Client: How does a small helical protein cover a site where greasy side chains lie among charged residues and exposed backbone groups? My target is the probable chemoreceptor glutamine deamidase CheD from Pseudomonadaceae.

The target sequence is: MARVVEYFLQPGDVVFGGRQMRLCTVLGSCVALVFWHPQRLLGGMCHYMLPRQRSQGVGNLNGRYAADALALLLECIHRAGARPEQFEVSLFGGADMFPGIKRCNGIGIGQQNVDAARSLIQAHGLQCRVYHVGGRGHRHLVFDVSTGRLQLNHVNSLLKVFEAPKSHA

The starting minibinder, of 74 residues, is: MRSTDDLTDEEIEEEAALLLRSQALVLLALIEQFEERGDPAEVRIARRRFRHVARASGGDPREFLRLLEEARRQ

Structure prediction before any mutation:
């Protein structure tokens, strides 16, 4: 059968394609939106870092921002001859990685990213199938476009990962 | 009057740099996991991903490795 092509999304990346694709990423306070078309076996993922653009922003779409990342995915969907409501949507990430990181209105950046995704999903009339957001620690996400399968490994804390090498070593 | 969530360009870039540093640390933890399992191909790929994000954050990859070593020993 056809070989699987694996894509690893860095912050700001948006990837969209067909059944041969496996999309992978690792999330801290960043958020991934996952789109899957169950009939056509099309899918995409983004990895955005920031909940909003500047109010004075102009120019190119930049997948580091929530609204732009969604806009880039929607453009891919339209170019594929599909409609956004035909996709199952899932949302991952938004952890509190560094307590005390700058919070303009008392809300951490991870939560702000989750809130941005929820607002965008609602504004576009999308139906979100799976949410796994917030809390602490990193998430490793694998999405298989051919099956729609999502695999998630949630690690409790970045500090725990750094501090706990196995004692046998 | 400045109780809104509007950030200046400089503040946005500072936030982005901090978030990229967080991502670099996550990728560094994966490198250690692959090294413990003896998976050299995965280690090479993970190191490339780590270096890319570390540099994008404005940092030096060697500084991240030093910080990890220090955290492990304390």
């Amino acid at each position: 059968m056809a070989r699987v092509v694996e894509y690893f999304l860095q912050p700001g990346d948006v990837v969209f394609g067909g059944r041969q694709m496996r999309l992978c990423t690792v999330l801290g306070s960043c958020v991934a939106l996952v789109f899957w078309h169950p009939q056509r076996l099309l899918g995409g993922m983004c990895h955005y870092m920031l909940p909003r653009q500047r109010s004075q922003g102009v120019g190119n779409l930049n997948g580091r921002y929530a609204a732009d990342a969604l806009a880039l995915l929607l453009e891919c969907i339209h170019r594929a001859g599909a409609r956004p409501e035909q996709f199952e949507v899932s949302l991952f990430g938004g952890a509190d990685m560094f307590p005390g990181i700058k919070r303009c209105n008392g809300i951490g950046i991870g939560q702000q990213n989750v809130d941005a995704a929820r607002s965008l999903i609602q504004a576009h009339g999308l139906q979100c199938r799976v949410y796994h957001v917030g809390g602490r620690g990193h998430r490793h996400l694998v999405f298989d476009v051919s099956t729609g399968r999502l695999q998630l490994n949630h690690v409790n804390s970045l500090l725990k990962v750094f501090e706990a090498p196995k004692s046998h070593a | 009057m400045r109780s809104t969530d509007d950030l200046t360009d400089e503040e946005i870039e500072e936030e982005a740099a901090l978030l990229l540093r967080s991502q670099a640390l996550v990728l560094l933890a994966l490198i250690e996991q692959f090294e413990e399992r003896g998976d050299p191909a995965e280690v090479r790929i993970a190191r490339r991903r780590f270096r890319h994000v570390a540099r994008a954050s404005g940092g030096d990859p060697r500084e991240f490795l030093r910080l990890l070593e220090e955290a492990r020993r304390q």

Consultant: It has to bury nonpolar surface while leaving polar groups with partners or water. Here the binder's first helix lies across target residues including P11, V26, M49 and F162, while its second meets target F8 and Q10. All structures and binding outcomes here are computed, and none is measured.

Client: What does the binder mutation Q23→L do?

Consultant: This variant is predicted to bind far more weakly. Binder Q23, in the first helix, rests against target P11 and hydrogen-bonds to the backbone of target V26. With leucine, no reliable binding arrangement emerges. Its side chain cannot make that bond, which probably leaves a backbone group unsatisfied. The starting design remains our baseline, the best so far.

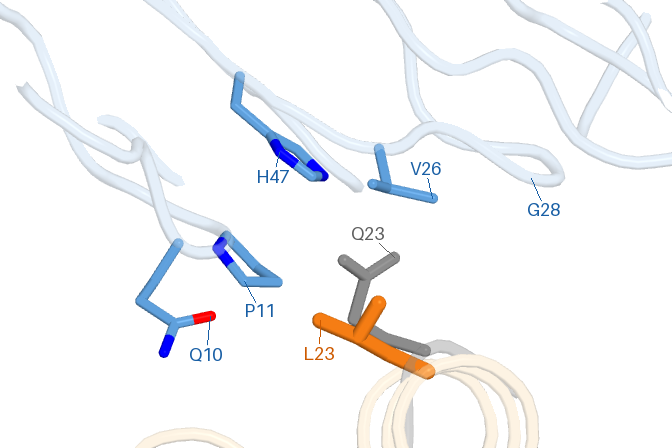
Q23→L overlaid on the earlier pose near target P11 and V26, with the old side chain gray, the new one orange and target residues blue. Each close-up shows one of several predicted models, with close polar atoms joined by dashes; the text follows the consensus of the predictions, so the two can differ.

Client: And A56→Q, in the second helix?

Consultant: Predicted affinity is essentially unchanged. Neither alanine nor glutamine keeps a steady contact with the target, so the amide appears to have nothing to offer. The baseline keeps alanine.

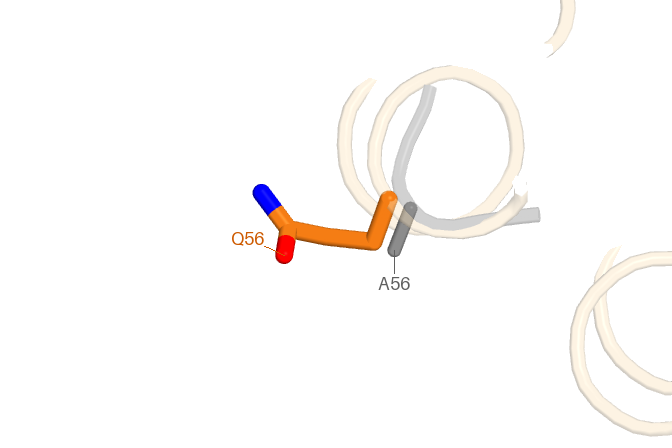
A56→Q, with no target residue near enough to draw.

Client: What about L25→S, in the first helix?

Consultant: Predicted affinity decreases. Leucine lies against target F162, whereas the serine variant has no dependable placement. A small hydroxyl side chain is probably poor cover for an aromatic ring, and the mutation is dropped.

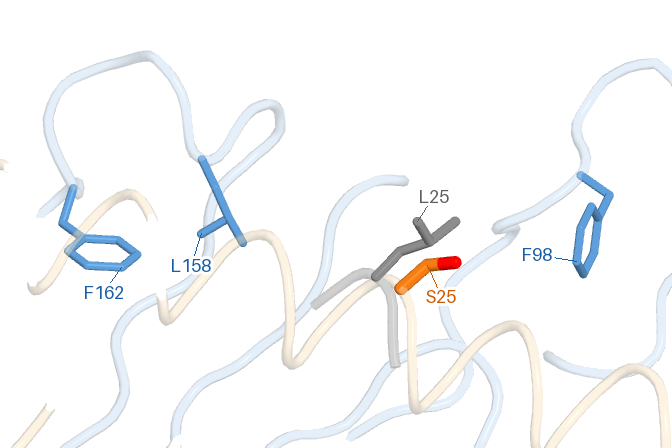
L25→S with target F98, L158 and F162.

Client: How does R49→A, in the second helix, fare?

Consultant: It is predicted to bind more tightly and becomes the baseline. Arginine leans on target F8; alanine meets both F8 and Q10, and the binder shifts. Binder F34 now reaches target H140 and binder I45 reaches target F8, although binder E42 comes near the like-charged target E6. Removing a long side chain may let the helices settle more favorably.

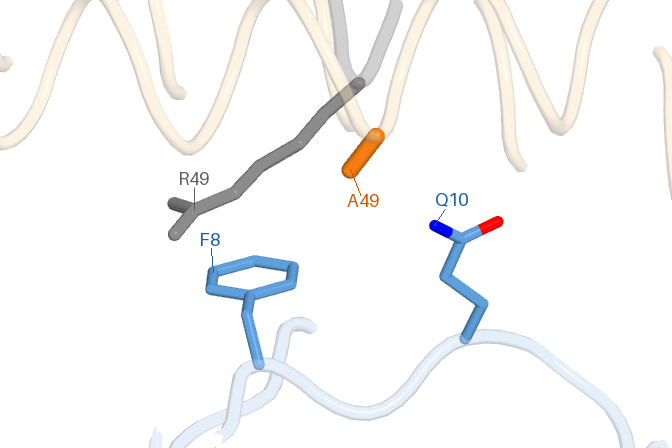
R49→A beside target F8 and Q10.

Client: Suppose E13→W and E42→Y come together?

Consultant: Predicted affinity is much lower, so neither is kept. In the baseline, E13 of the first helix forms a salt bridge with target R54, and E42 of the second with target R22. The variant cannot be placed with confidence. Losing those charge pairs may outweigh any relief of repulsion from target E6, but the mutations' effects cannot be separated.

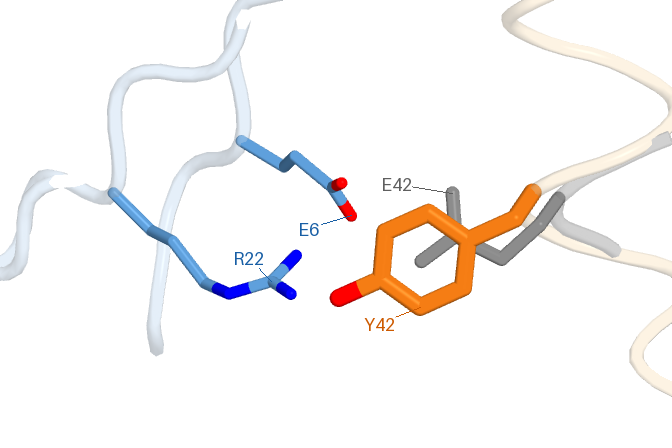
E42→Y overlaid on the earlier pose, with target E6 and R22.

Client: What happens with L19→F plus L67→W?

Consultant: The pair is expected to reduce affinity sharply, and the baseline stands. L19, in the first helix, nestles among target M49, L50 and I109, while L67, in the third, only grazes target V161. The variant gives no convincing complex. Crowding is plausible, though this pair alone cannot say which ring is responsible.

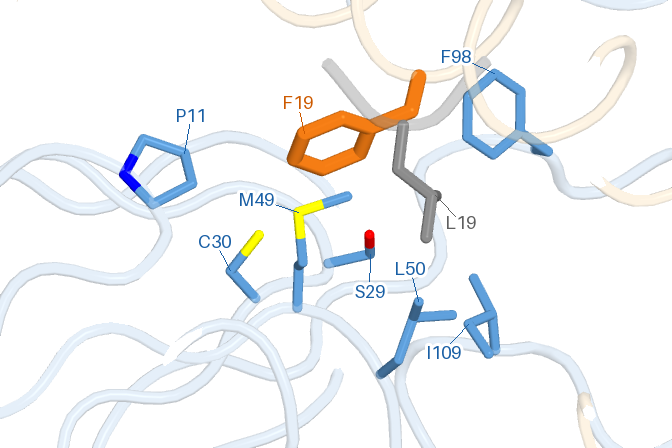
L19→F overlaid on the earlier pose among target M49, L50 and I109.

Client: Back at binder position 49, what about A49→L?

Consultant: Predicted affinity falls steeply, so alanine stays. Its fit against target F8 and Q10 gives way to an uncertain placement. Size cannot be the whole explanation, since the longer arginine is accommodated in the starting design. Perhaps arginine can bend away where branched leucine cannot.

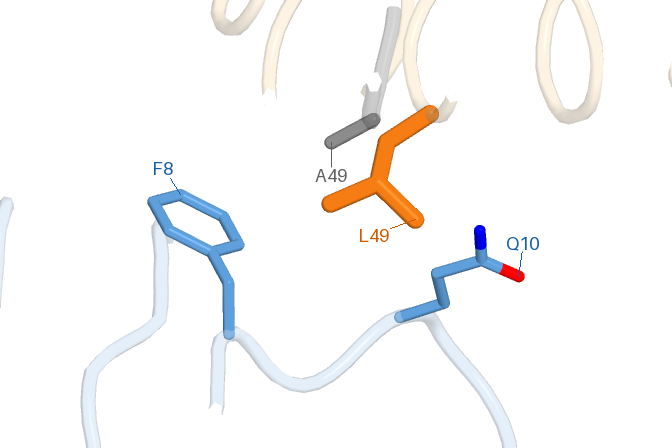
A49→L beside target F8 and Q10.

Client: And A56→Y?

Consultant: This variant is predicted to bind much more weakly and is set aside. In the current baseline, binder A56 brushes target R64; with tyrosine, no credible pose appears. A rigid ring may lack room here. Glutamine makes little difference at this position, but it is more flexible, and that comparison precedes the binder's shift.

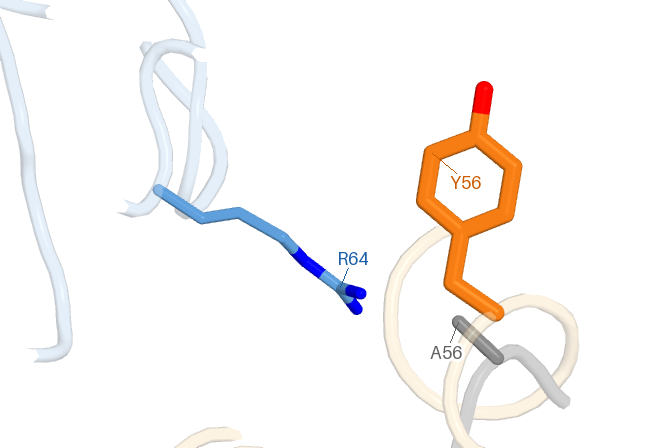
A56→Y near target R64.

Client: What do A16→Y and L20→V do in the first helix?

Consultant: Together they lower predicted affinity, leaving the baseline as it is. Binder A16 lightly touches target M49 and L50, and binder L20 sits against target P11 and M49. The variant docks differently, with tyrosine against target L159 and valine skimming target V161 and F162. Added bulk at one position, shorter reach at the other, or both may disfavor the earlier arrangement.

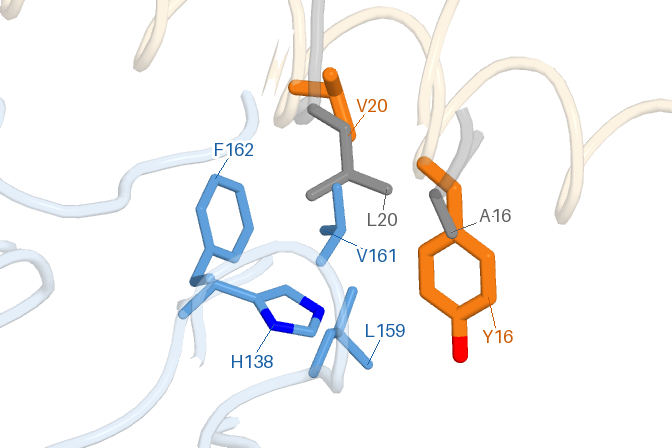
L20→V and A16→Y near target L159, V161 and F162, with the old binder overlaid on the new pose.

Client: How about T4→D with Q33→K?

Consultant: Predicted affinity is lower, and both are discarded. Binder T4, in a loop, makes a backbone hydrogen bond to target R52, whereas aspartate has no lasting contact. Q33, in the first helix, hydrogen-bonds to target H138, whereas lysine only brushes target H140 and N153. Either lost bond could contribute.

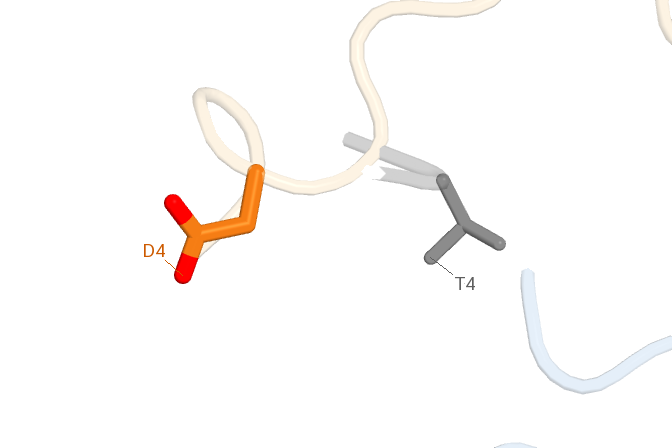
T4→D with the old binder overlaid on the new pose and no target residue near enough to draw.

Client: What if Q23→T accompanies L25→T?

Consultant: Binding is predicted to be far weaker, so the baseline holds. Glutamine's bond to the target V26 backbone and leucine's contacts with target V161 and F162 give way to an unreliable pose. Threonine is probably too short for the first job and too small and polar for the second, consistent with the earlier single mutations.

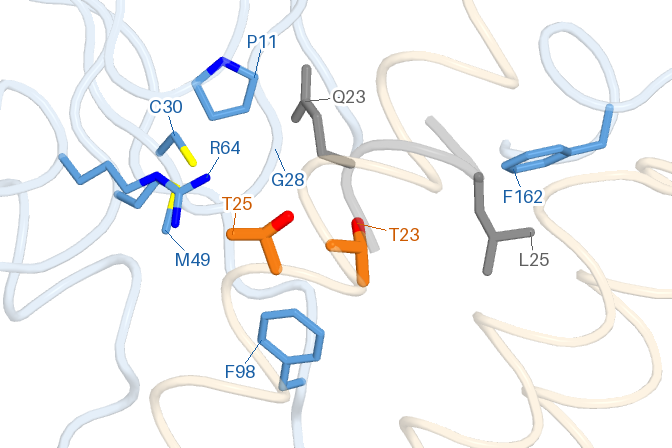
Q23→T and L25→T with target P11, M49, F98 and F162.

Client: And L19→F by itself?

Consultant: Predicted affinity decreases greatly, and leucine stays. The fit among target M49, L50 and I109 is again replaced by no trustworthy arrangement, suggesting a pocket unsuited to a broad, flat ring. This mutation is enough to account for the earlier loss with L67→W, whose own effect remains unknown.

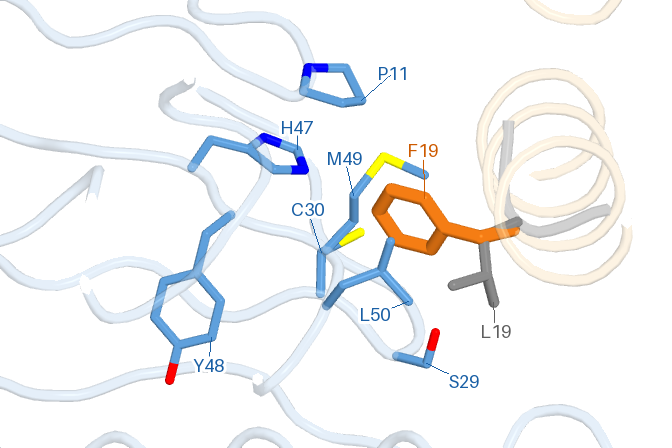
L19→F overlaid on the earlier pose near target P11, M49 and L50.

Client: What comes of S22→A with L25→F, both in the first helix?

Consultant: Predicted affinity increases, making this the new baseline. Serine sits against target F98, while alanine meets target F162. Phenylalanine keeps leucine's partners, target V161 and F162. In the third helix, binder L68 gains contact with target V161, and binder A71 with target K160 and V161. A more nonpolar face plausibly suits this patch, though neither mutation can take the credit alone.

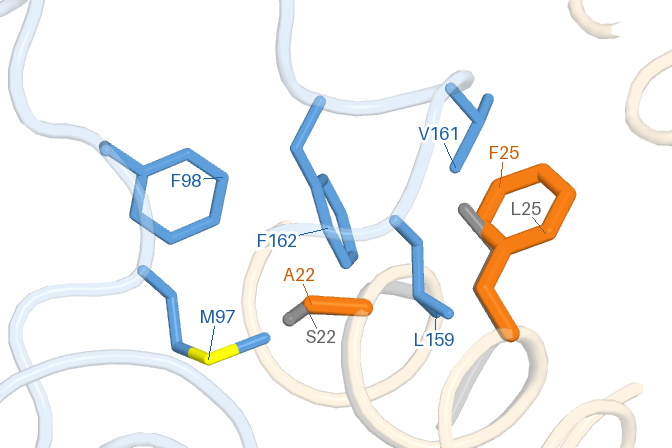
L25→F and S22→A with target F98, V161 and F162.

Client: What does I45→K do in the second helix?

Consultant: It leaves predicted affinity about the same. Isoleucine's contact with target F8 is exchanged for a salt bridge to target E6. The charge pair may simply offset the lost nonpolar contact. The baseline retains isoleucine.

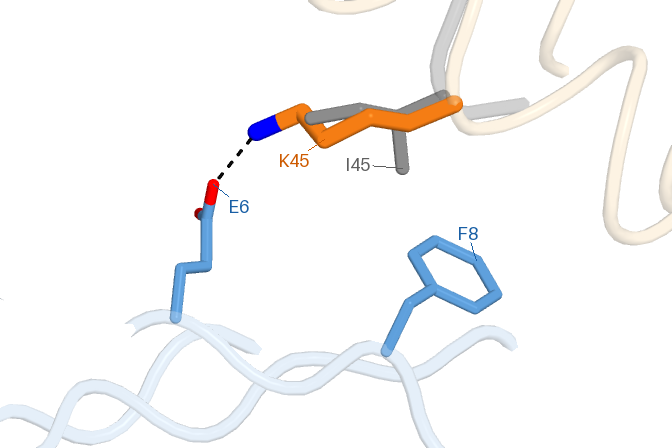
I45→K beside target E6 and F8.

Client: And A22→M together with F34→N?

Consultant: That combination is expected to reduce affinity and is not carried forward. Methionine adds target M97 and F98 to alanine's contact with F162. However, asparagine in the first helix loses phenylalanine's hold on target H140, and binder L68 parts from target V161. Those losses may outweigh the gain, or methionine may itself push the surfaces apart.

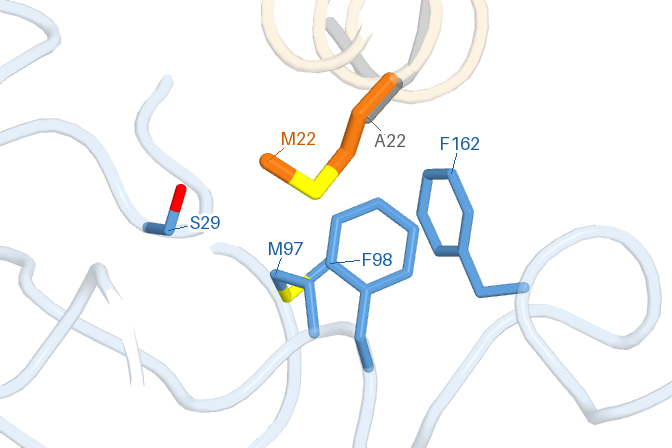
A22→M among target M97, F98 and F162.

Client: How does Q23→H with F25→I compare?

Consultant: Predicted affinity is far lower, so the baseline is unchanged. Histidine touches target P11 and V26 but lacks glutamine's hydrogen bond to the backbone. Isoleucine still meets target V161 and F162, yet binder L68 and A71 lose their contacts with that target helix. The missing bond fits the other results at position 23, although removing the ring at 25 may also matter.

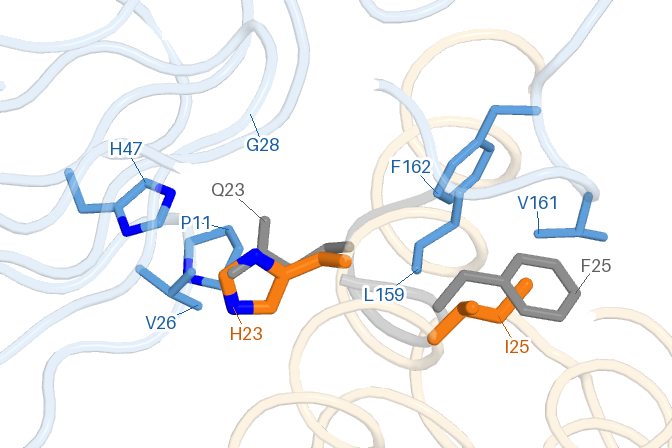
Q23→H and F25→I with target P11, V26, V161 and F162.

Client: What about the binder's V26→I with L68→Y?

Consultant: The pair is expected to enhance affinity and becomes the baseline. In the first helix, valine contacts target V26 and H138; isoleucine keeps both and also reaches target M97 and F162. Tyrosine gives up leucine's contact with target V161 and finds no steady replacement. Better filling by isoleucine is a plausible explanation, but no variant isolates it.

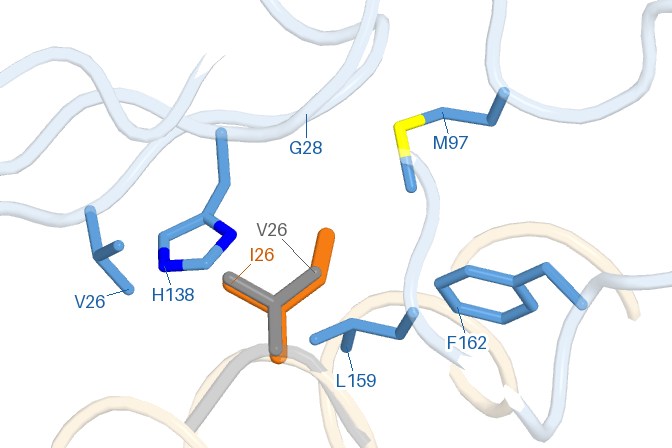
Binder V26→I among target V26, M97, H138 and F162.

Client: Which design comes out best overall?

Consultant: That one, carrying R49→A, S22→A, L25→F, V26→I and L68→Y. It is predicted to bind far more tightly than the starting design, with a confidently modelled interface.

Its sequence is: MRSTDDLTDEEIEEEAALLLRAQAFILLALIEQFEERGDPAEVRIARRAFRHVARASGGDPREFLRLYEEARRQ

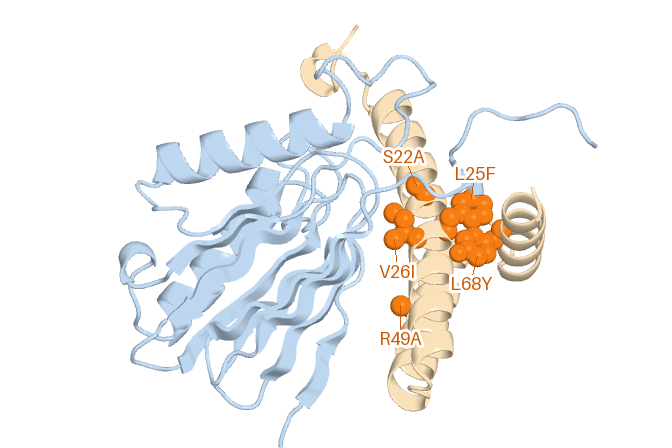
The final complex, with the target pale blue, the binder pale orange and side chains that differ from the start as orange spheres.

Client: So what does this target want from a binder?

Consultant: The predictions favor a closely fitted nonpolar helix around a polar anchor, binder Q23, which bonds to the target backbone. Every variant replacing it has much lower predicted affinity. Nearby, they favor leucines at binder positions 19 and 20 against target M49. Around target F162, they favor small A22, aromatic F25 and branched I26, though each of those arrives as part of a pair. On the second helix, alanine is the preferred residue of those tried at 49, facing target F8.

At the edges, the favored design keeps binder E13 and E42 paired with target R54 and R22, and binder Q33 and F34 against target H138 and H140. That evidence also comes from paired mutations.

The predictions argue against phenylalanine at binder position 19, leucine at 49, tyrosine at 56 and small polar residues at 25. They also caution against judging a mutation by its new contacts alone, since a fresh salt bridge or a longer reach can come with losses.